# Mutating a nanobody against a type I restriction enzyme R subunit

The target is the R subunit of a type I restriction enzyme.

Target sequence: MQAEKELAVALQEKTPQAALTELFLELKTDQTPAVVERIVADIDAIVRVVRFPGWQQSNQGEREVQKNLRKALLKYKLHKDQLLFDRAYGYIKEYY

Starting nanobody, numbered sequentially along the chain: EVQLVESGGGLVQPGGSLTLSCAASGSTFSPDGMAWYRQAPGKKRELVAGIFGGLPPDYMDSVKGRFTISRDNAKNSVYLQMNSLRAEDTAVYYCTAMYIDDDTVDVTEYWGQGTLVTVSS

Predicted starting complex, target first:
């Protein structure tokens, strides 16, 4: 039981993609799980291109990541959902 | 204000081809996204193809392999090459351009008036 719980906790250490997937599923967007996976992959790809060490402490770094989150969401018509944007950006800031 | 001018629509036989063009004017900045949507009578508007930031072009499933979207950043223009056209492709096609504000990160979305594509024998 303890070893199994410790393994489950270790395996449940969230990757950035896992955290974003959970968020999109929680917010009950009009998207299937397969589409959610594609959304998260697109976000992951575009954020990794623009982020750099310390970007969370820089206005320019934050704006660049936010702009690219908007771009990824445009593709799926999710760009106008401000709650989704704010929550997704919070997760990106924490995990990237 | 940004204005979008679509052209290239018309009547075409099944199996034929058309090239749609759309130019964005009225801004010195390149759009952060450009896309084509279509709406057939009685149907919901649907994304046909789009170019969003640095992501690869995206296509709806039914047009993959038949339609190609391309963009000329110098002219702030987007094109849709439509090949192997089918009756189900009949719709009004709308160009969109999306701009993201550098300071607020808000999105402003502009739409053209549309260009009619009719695929009929």
């Amino acid at each position: 039981m303890q070893a199994e719980k410790e393994l489950a906790v270790a395996l449940q250490e969230k990757t950035p993609q896992a955290a974003l997937t959970e968020l999109f599923l929680e917010l009950k967007t009009d998207q299937t799980p397969a589409v959610v996976e594609r959304i998260v992959a697109d976000i992951d790809a575009i954020v990794r291109v623009v982020r750099f060490p310390g970007w969370q402490q820089s206005n320019q770094g934050e704006r660049e990541v936010q702009k690219n989150l908007r771009k990824a969401l445009l593709k799926y018509k999710l760009h106008k959902d401000q709650l989704l944007f704010d929550r997704a950006y919070g997760y990106i800031k924490e995990y990237y | 204000e940004v204005q979008l001018v679509e052209s290239g629509g018309g009547l075409v036989q099944p199996g034929g081809s058309l090239t749609l063009s759309c130019a964005a004017s009225g801004s010195t900045f390149s759009p952060d996204g450009m896309a084509w949507y279509r709406q057939a009578p009685g149907k919901k508007r649907e994304l046909v193809a789009g170019i969003f930031g640095g992501l690869p072009p995206d296509y709806m499933d039914s047009v993959k392999g038949r339609f190609t979207i391309s963009r000329d950043n110098a002219k702030n223009s987007v094109y849709l090459q439509m090949n192997s056209l089918r009756a189900e492709d009949t719709a009004v096609y709308y160009c969109t351009a999306m701009y993201i504000d550098d300071d607020t990160v808000d999105v402003t979305e502009y739409w053209g008036q549309g260009t009619l594509v009719t695929v009929s024998s």

All structures and outcomes here are computed predictions rather than measurements, so real binding may differ.

## Asp102Tyr and Val107Tyr

Both mutations fall in the nanobody's CDR3 loop. Asp102 forms a salt bridge with target Lys67, while Val107 rests against target Leu74 and His79.

This variant is predicted to bind worse, so the starting design remains the parent, the best design so far and the basis for the next variant. No reliable pose emerges to explain why. Losing a charge pair or adding two bulky rings could each be responsible.

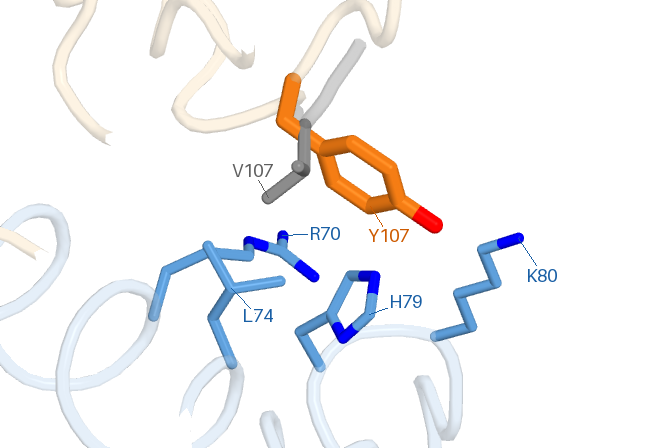
Val107Tyr, with the old side chain in gray, the new one in orange, and target Arg70, Leu74, His79 and Lys80 in blue. These views use one predicted model apiece and draw its polar contacts as dashes; some don't hold up in repeat predictions, and the text doesn't count them.

## Phe52Ser and Met98Val

Phe52 in CDR2 lies against target Leu74 and Lys75, and Met98 in CDR3 touches the same leucine. With both side chains shortened, the modelled interaction gets stronger, and this variant becomes the parent.

Ser52 still touches target Leu74, and Val98 meets target Leu74 and His79. Elsewhere, binder Leu47 and Leu55 pick up target Lys77 and Lys75 respectively, while binder Asp32 loses its salt bridge to target Lys71. Smaller residues may let the nanobody settle differently, though neither mutation can be credited alone.

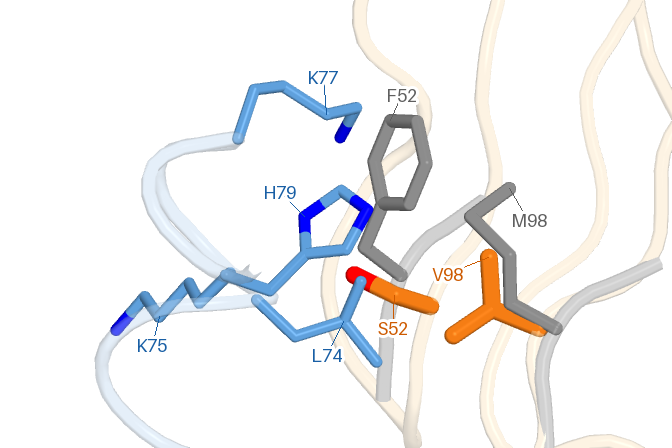
Phe52Ser and Met98Val near target Leu74, Lys75, Lys77 and His79, with the old binder laid onto the new pose.

## Val107Tyr

In the new parent, CDR3's Val107 contacts target Arg70 and His79. Swapping it for tyrosine leaves predicted binding about the same, and valine stays.

The ring keeps both partners and reaches target Lys80, but binder Val98 loses target His79 and binder Val105 stops packing against target Arg70. The gains and losses plausibly cancel.

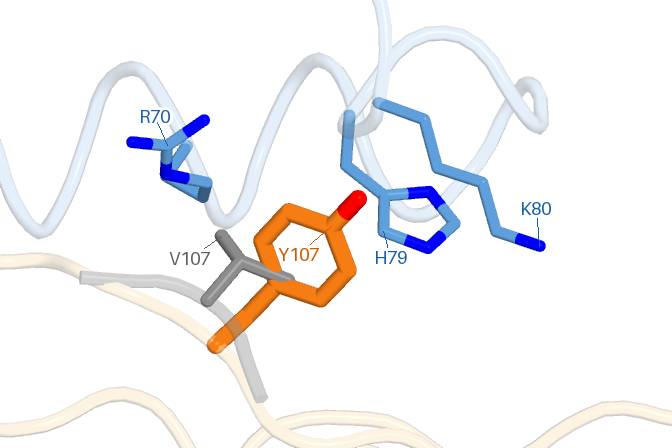
Val107Tyr beside target Arg70, His79 and Lys80.

## Thr104Ser and Val105Leu

In CDR3, Thr104 has no lasting contact with the target. Its neighbor Val105 sits against target Gln66, Lys67 and Arg70, with a backbone hydrogen bond to that arginine. The pair of mutations is predicted to weaken binding and is dropped.

Ser104 finds no steady partner either. Leu105 retains the hydrogen bond, but neither it nor binder Val107 now packs against target Arg70. That lost packing may be the cost.

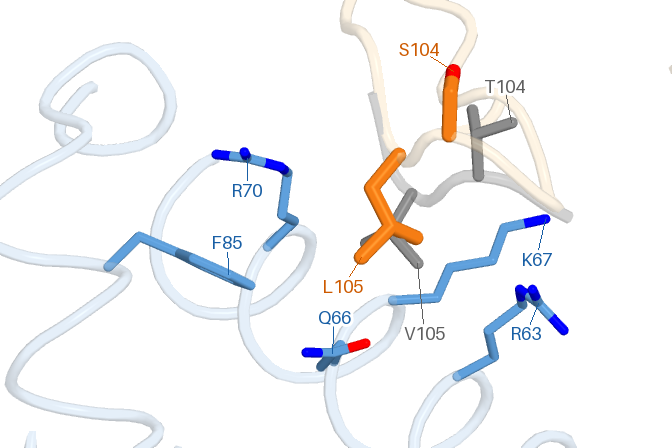
Thr104Ser and Val105Leu with target Arg63, Gln66, Lys67, Arg70 and Phe85.

## Val105Thr

Threonine has nearly the shape of binder Val105, which nestles against target Gln66, Lys67 and Arg70, but trades a methyl group for a hydroxyl. The modelled interaction gets weaker, so the parent stands.

The pose is too uncertain to read contacts from. One possibility is that the hydrocarbon stems of these long target side chains suit a nonpolar partner, whereas a hydroxyl pays a price for leaving water.

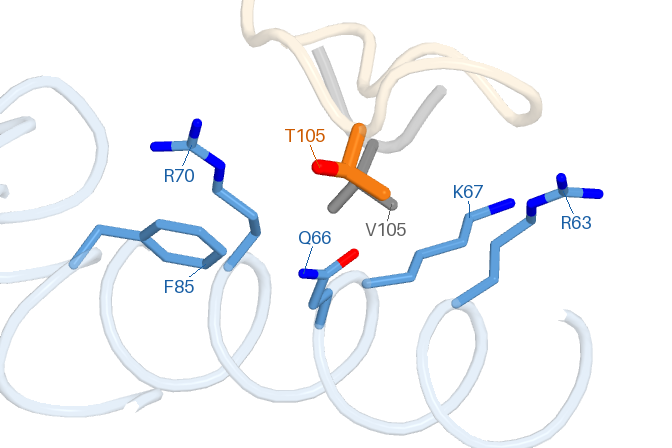
Val105Thr among target Arg63, Gln66, Lys67, Arg70 and Phe85.

## Val105Leu

Here binder Val105, in contact with target Gln66, Lys67 and Arg70, becomes leucine while binder Thr104 is left alone. The variant is predicted to bind worse and is set aside.

Leu105 again keeps its backbone hydrogen bond to target Arg70 while losing the packing there, and binder Val98 parts from target His79. The longer side chain seems to fit this parent poorly, with or without Thr104Ser.

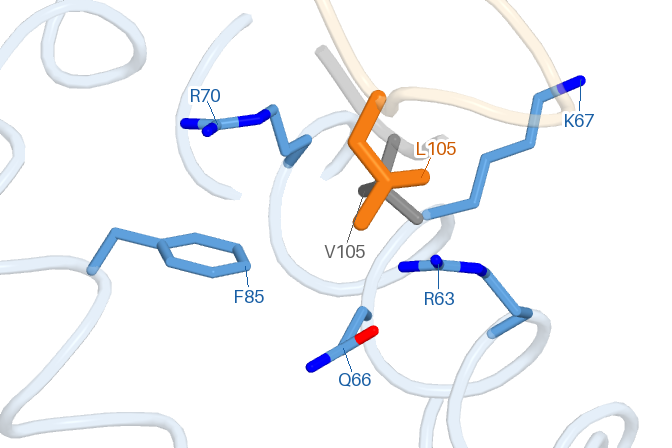
Val105Leu next to target Arg63, Gln66, Lys67, Arg70 and Phe85.

## Val98Ala and Val105Leu

This variant trims binder Val98, which touches target Leu74 and His79, and lengthens binder Val105 beside target Gln66, Lys67 and Arg70. Together the mutations are predicted to strengthen binding, and both are carried forward.

Ala98 touches only target Leu74, while Leu105 meets target Arg63, Gln66 and Lys67 and keeps its backbone hydrogen bond. In CDR2, Ser52 bonds to the backbone of target Lys71, and Leu55 reaches target Asp42.

Since Val105Leu alone was unfavorable, alanine makes the difference in this setting. A smaller residue at 98 may give both loops room to seat themselves.

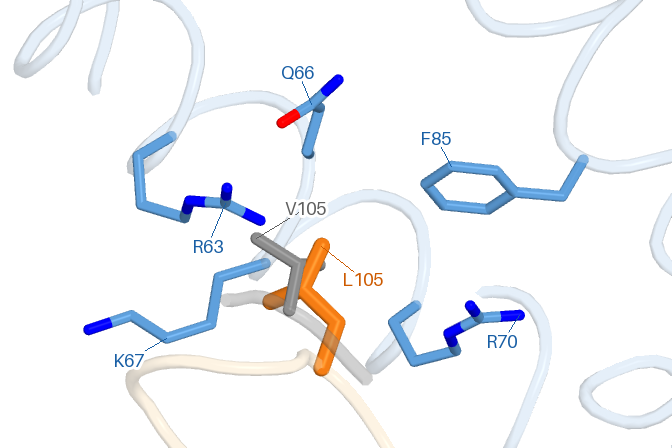
Val105Leu in the double mutant, with target Arg63, Gln66, Lys67, Arg70 and Phe85.

## Gly50Glu and Ala98Met

Gly50 in CDR2 only grazes target Lys75, and Ala98 in CDR3 contacts target Leu74. Enlarging both gives a variant that is predicted to bind worse, so neither mutation is kept.

Glu50 leans on target Lys75 and Met98 on target Leu74, yet binder Ser52 loses its hydrogen bond to target Lys71 and its contact with target Lys75. Extra bulk at either site could be displacing CDR2.

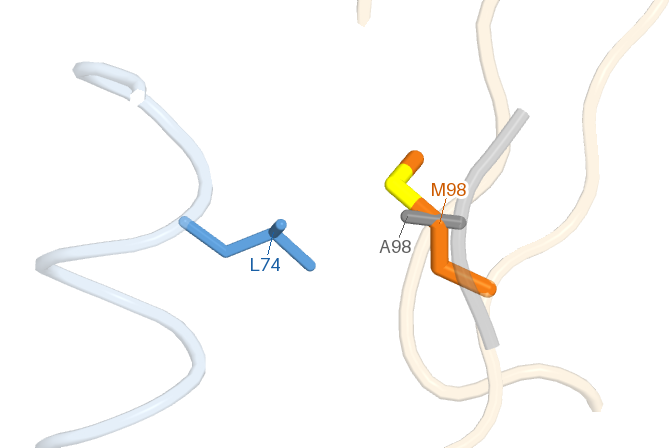
Ala98Met beside target Leu74.

## Ser52Tyr

Ser52 in CDR2 hydrogen-bonds to the backbone of target Lys71 and touches target Lys75. With tyrosine in its place, the nanobody is predicted to bind far better, making this the new parent.

Tyr52 spreads across target Lys71, Leu74 and Lys75 and forms a hydrogen bond with target Lys77. Binder Gly53 gains a backbone hydrogen bond to target Lys71, binder Leu55 packs against that lysine, and binder Leu105 reaches target Phe85. Some contacts go, including a salt bridge from binder Asp58 to target Arg38.

Tyrosine probably suits this patch because its ring covers the leucine and the lysine stems while its hydroxyl offers a polar partner at the edge.

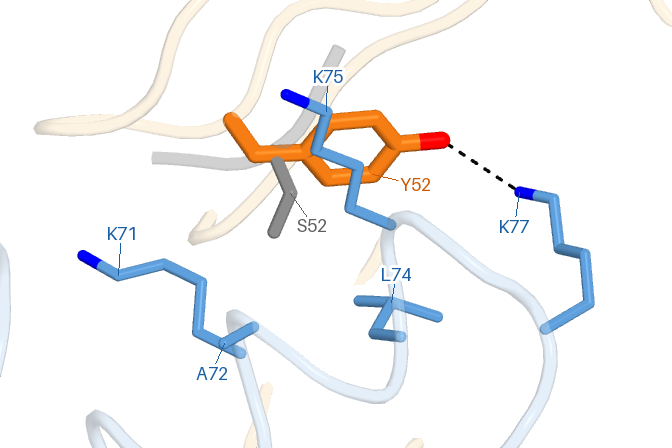
Ser52Tyr with target Lys71, Ala72, Leu74, Lys75 and Lys77.

## Pro56Thr

Pro56 in CDR2 makes a backbone hydrogen bond to target Lys75. Threonine here makes little difference to predicted binding, and the parent is retained.

Thr56 preserves that bond and adds another to the same lysine, while binder Val107 slips off target Leu74. The new bond may gain little because water can satisfy the same groups.

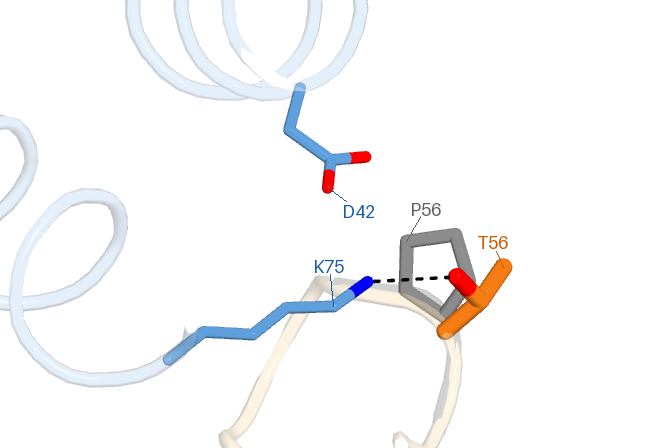
Pro56Thr near target Asp42 and Lys75.

## Leu55Phe and Leu105Asp

Leu55 in CDR2 sits among the target's helical residues Asp42, Ile46, Lys71, Ala72 and Lys75. Leu105 in CDR3 contacts target Gln66, Lys67 and Phe85, with a backbone hydrogen bond to target Arg70. When both are replaced, the modelled interaction gets much weaker, and the leucines stay.

There is no dependable pose to inspect. A rigid ring might crowd the site at 55, and a charge at 105 might spoil nonpolar packing, but the two effects cannot be separated.

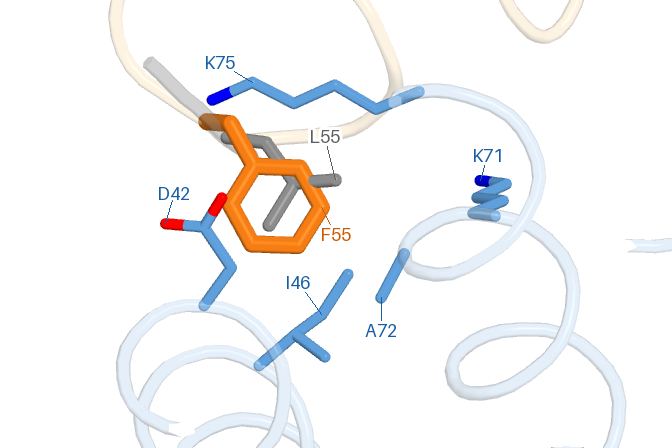
Leu55Phe among target Asp42, Ile46, Lys71, Ala72 and Lys75.

## Pro56Thr and Asp58Glu

Both CDR2 residues border target Lys75: Pro56 bonds to it through the backbone, and Asp58 just brushes it. The variant is predicted to bind about as well as the parent and is not adopted.

Thr56 maintains the backbone bond, and the longer Glu58 now packs against the lysine. No salt bridge appears, which may be why the extra reach adds so little.

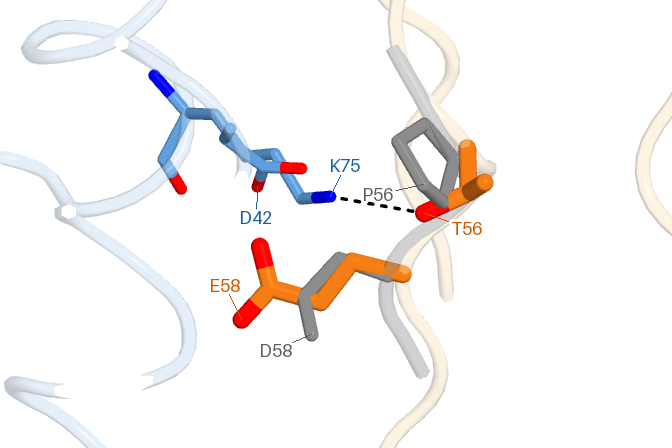
Pro56Thr and Asp58Glu with target Asp42 and Lys75.

## Ala98Thr

In the current parent, CDR3's Ala98 makes only glancing contact with target Leu74. Changing it to threonine is predicted to weaken binding, so alanine remains.

Thr98 presses more fully against that leucine, and binder Asp32 regains its salt bridge with target Lys71. However, binder Gly53 and Leu55 lose their hold on that lysine, and binder Val107 leaves target Leu74. As earlier variants suggest, a larger residue at 98 may improve its own contact at the expense of its neighbors.

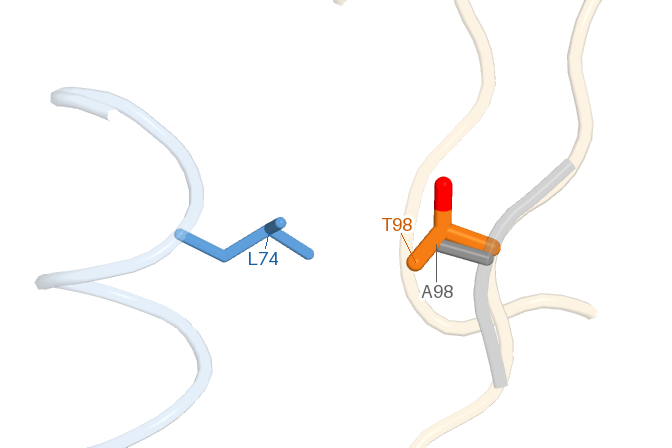
Ala98Thr next to target Leu74.

## Asp102Ala and Asp103Phe

In CDR3, Asp102 lies against target Lys67 and forms a salt bridge with it, while Asp103 skims target Arg63. The modelled interaction is essentially unchanged by the two mutations, and the parent stays.

Ala102 and Phe103 each make only faint contact with target Arg63. The salt bridge is gone with no evident net cost, suggesting that this stretch of the loop contributes little.

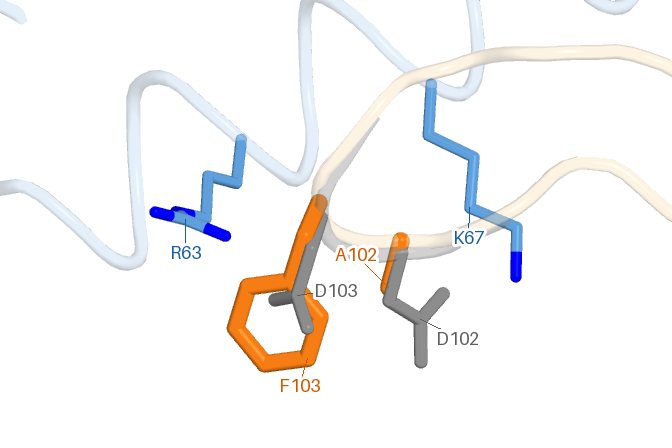
Asp102Ala and Asp103Phe near target Arg63 and Lys67.

## Tyr52Phe and Leu105Gly

Binder Tyr52 covers target Lys71, Leu74 and Lys75 and bonds to target Lys77. Binder Leu105 meets target Gln66, Lys67 and Phe85 and bonds to target Arg70. Removing the hydroxyl from one and the side chain from the other is predicted to weaken binding sharply, and the variant is discarded.

Phe52 holds only target Leu74 and Lys75, and Gly105 scarcely reaches target Arg70. Binder Gly53 and Leu55 also let go of target Lys71. Both loops appear to lose their grip, though each mutation's share is unknown.

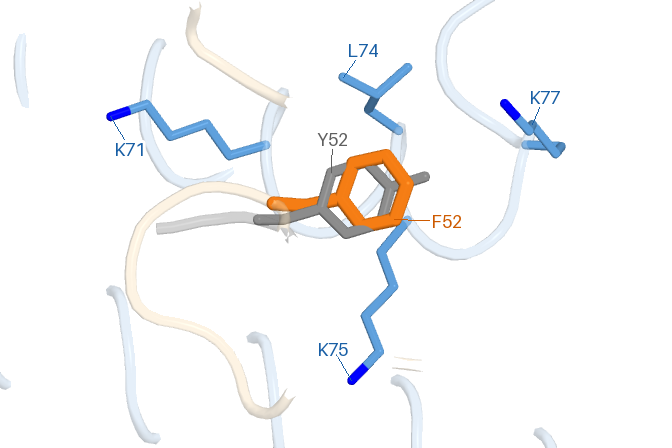
Tyr52Phe with target Lys71, Leu74, Lys75 and Lys77.

## Leu55Trp

This mutation places the largest side chain where CDR2's Leu55 contacts target Asp42, Ile46, Lys71, Ala72 and Lys75. The variant is predicted to bind worse, so leucine is kept.

Trp55 retains those partners except target Lys75 and adds a hydrogen bond to the backbone of target Asp42. But the bonds from binder Tyr52 to target Lys77 and from binder Pro56 to target Lys75 disappear. Accommodating the large ring probably shifts the rest of CDR2.

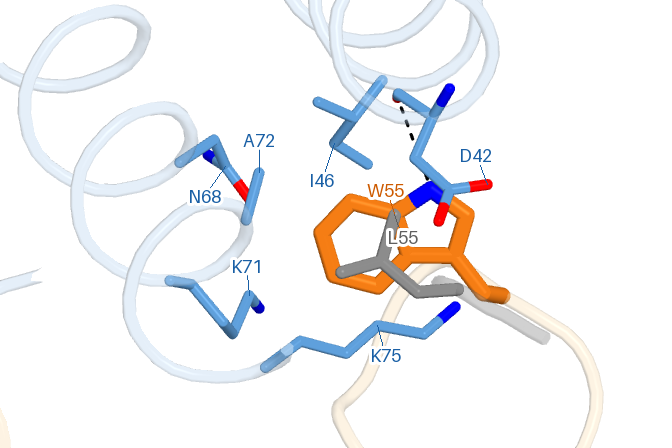
Leu55Trp among target Asp42, Ile46, Asn68, Lys71, Ala72 and Lys75.

## Tyr52Asp

Aspartate brings a negative charge to the spot where binder Tyr52 contacts target Lys71, Leu74, Lys75 and Lys77. The modelled interaction gets far weaker, and tyrosine stays.

Asp52 touches only target Lys71, without a salt bridge, and binder Gly53 and Leu55 lose their contacts with that residue. Although rich in lysines, this patch seems to reward broad coverage more than a short, oppositely charged side chain.

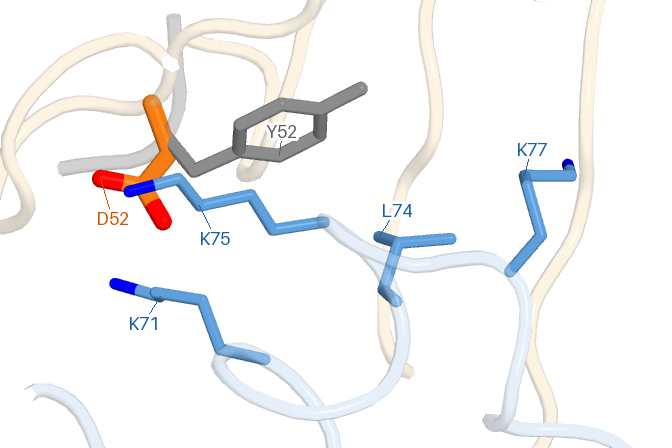
Tyr52Asp beside target Lys71, Leu74, Lys75 and Lys77.

## Phe52Tyr, Met98Ala and Val105Leu together

The best design overall is the parent produced by Ser52Tyr. It differs from the start by Phe52Tyr, Met98Ala and Val105Leu, is predicted to bind far better, and has a confidently modelled interface.

Final nanobody: EVQLVESGGGLVQPGGSLTLSCAASGSTFSPDGMAWYRQAPGKKRELVAGIYGGLPPDYMDSVKGRFTISRDNAKNSVYLQMNSLRAEDTAVYYCTAAYIDDDTLDVTEYWGQGTLVTVSS

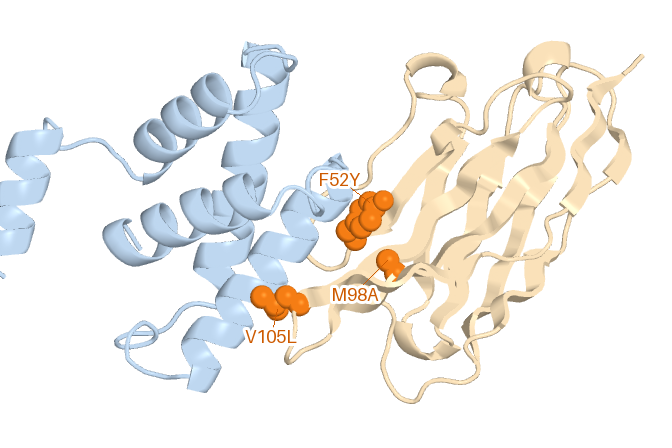
The whole final complex, with the target in pale blue, the binder in pale orange, and side chains that differ from the start as orange spheres.

## What this target wants from a binder

The predictions favor a binder that covers the target helix from Gln66 to Lys75, packing against its leucine and the stems of its long polar side chains. In CDR2, they favor tyrosine at 52, which combines an aromatic face with a hydrogen bond to target Lys77. They also favor leucine at 55, which reaches across to target Asp42 and Ile46. Backbone hydrogen bonds from binder Gly53 and Pro56 support this arrangement.

In CDR3, the preference is for a small alanine at 98 and a nonpolar residue at 105, with leucine favored only alongside that alanine. Binder Ile100 and Val107 supply further nonpolar packing, although position 100 was never varied. The substitutions at binder positions 56 and 58, and the Asp102Ala and Asp103Phe pair, make little predicted difference.

The predictions argue against aspartate at binder position 52, tryptophan at 55, added bulk at 98 and threonine at 105. Aspartate and glycine at 105 also look risky, though each was seen only alongside another mutation. An added contact tends not to pay when it loosens CDR2's hold on target Lys71, Lys75 and Lys77.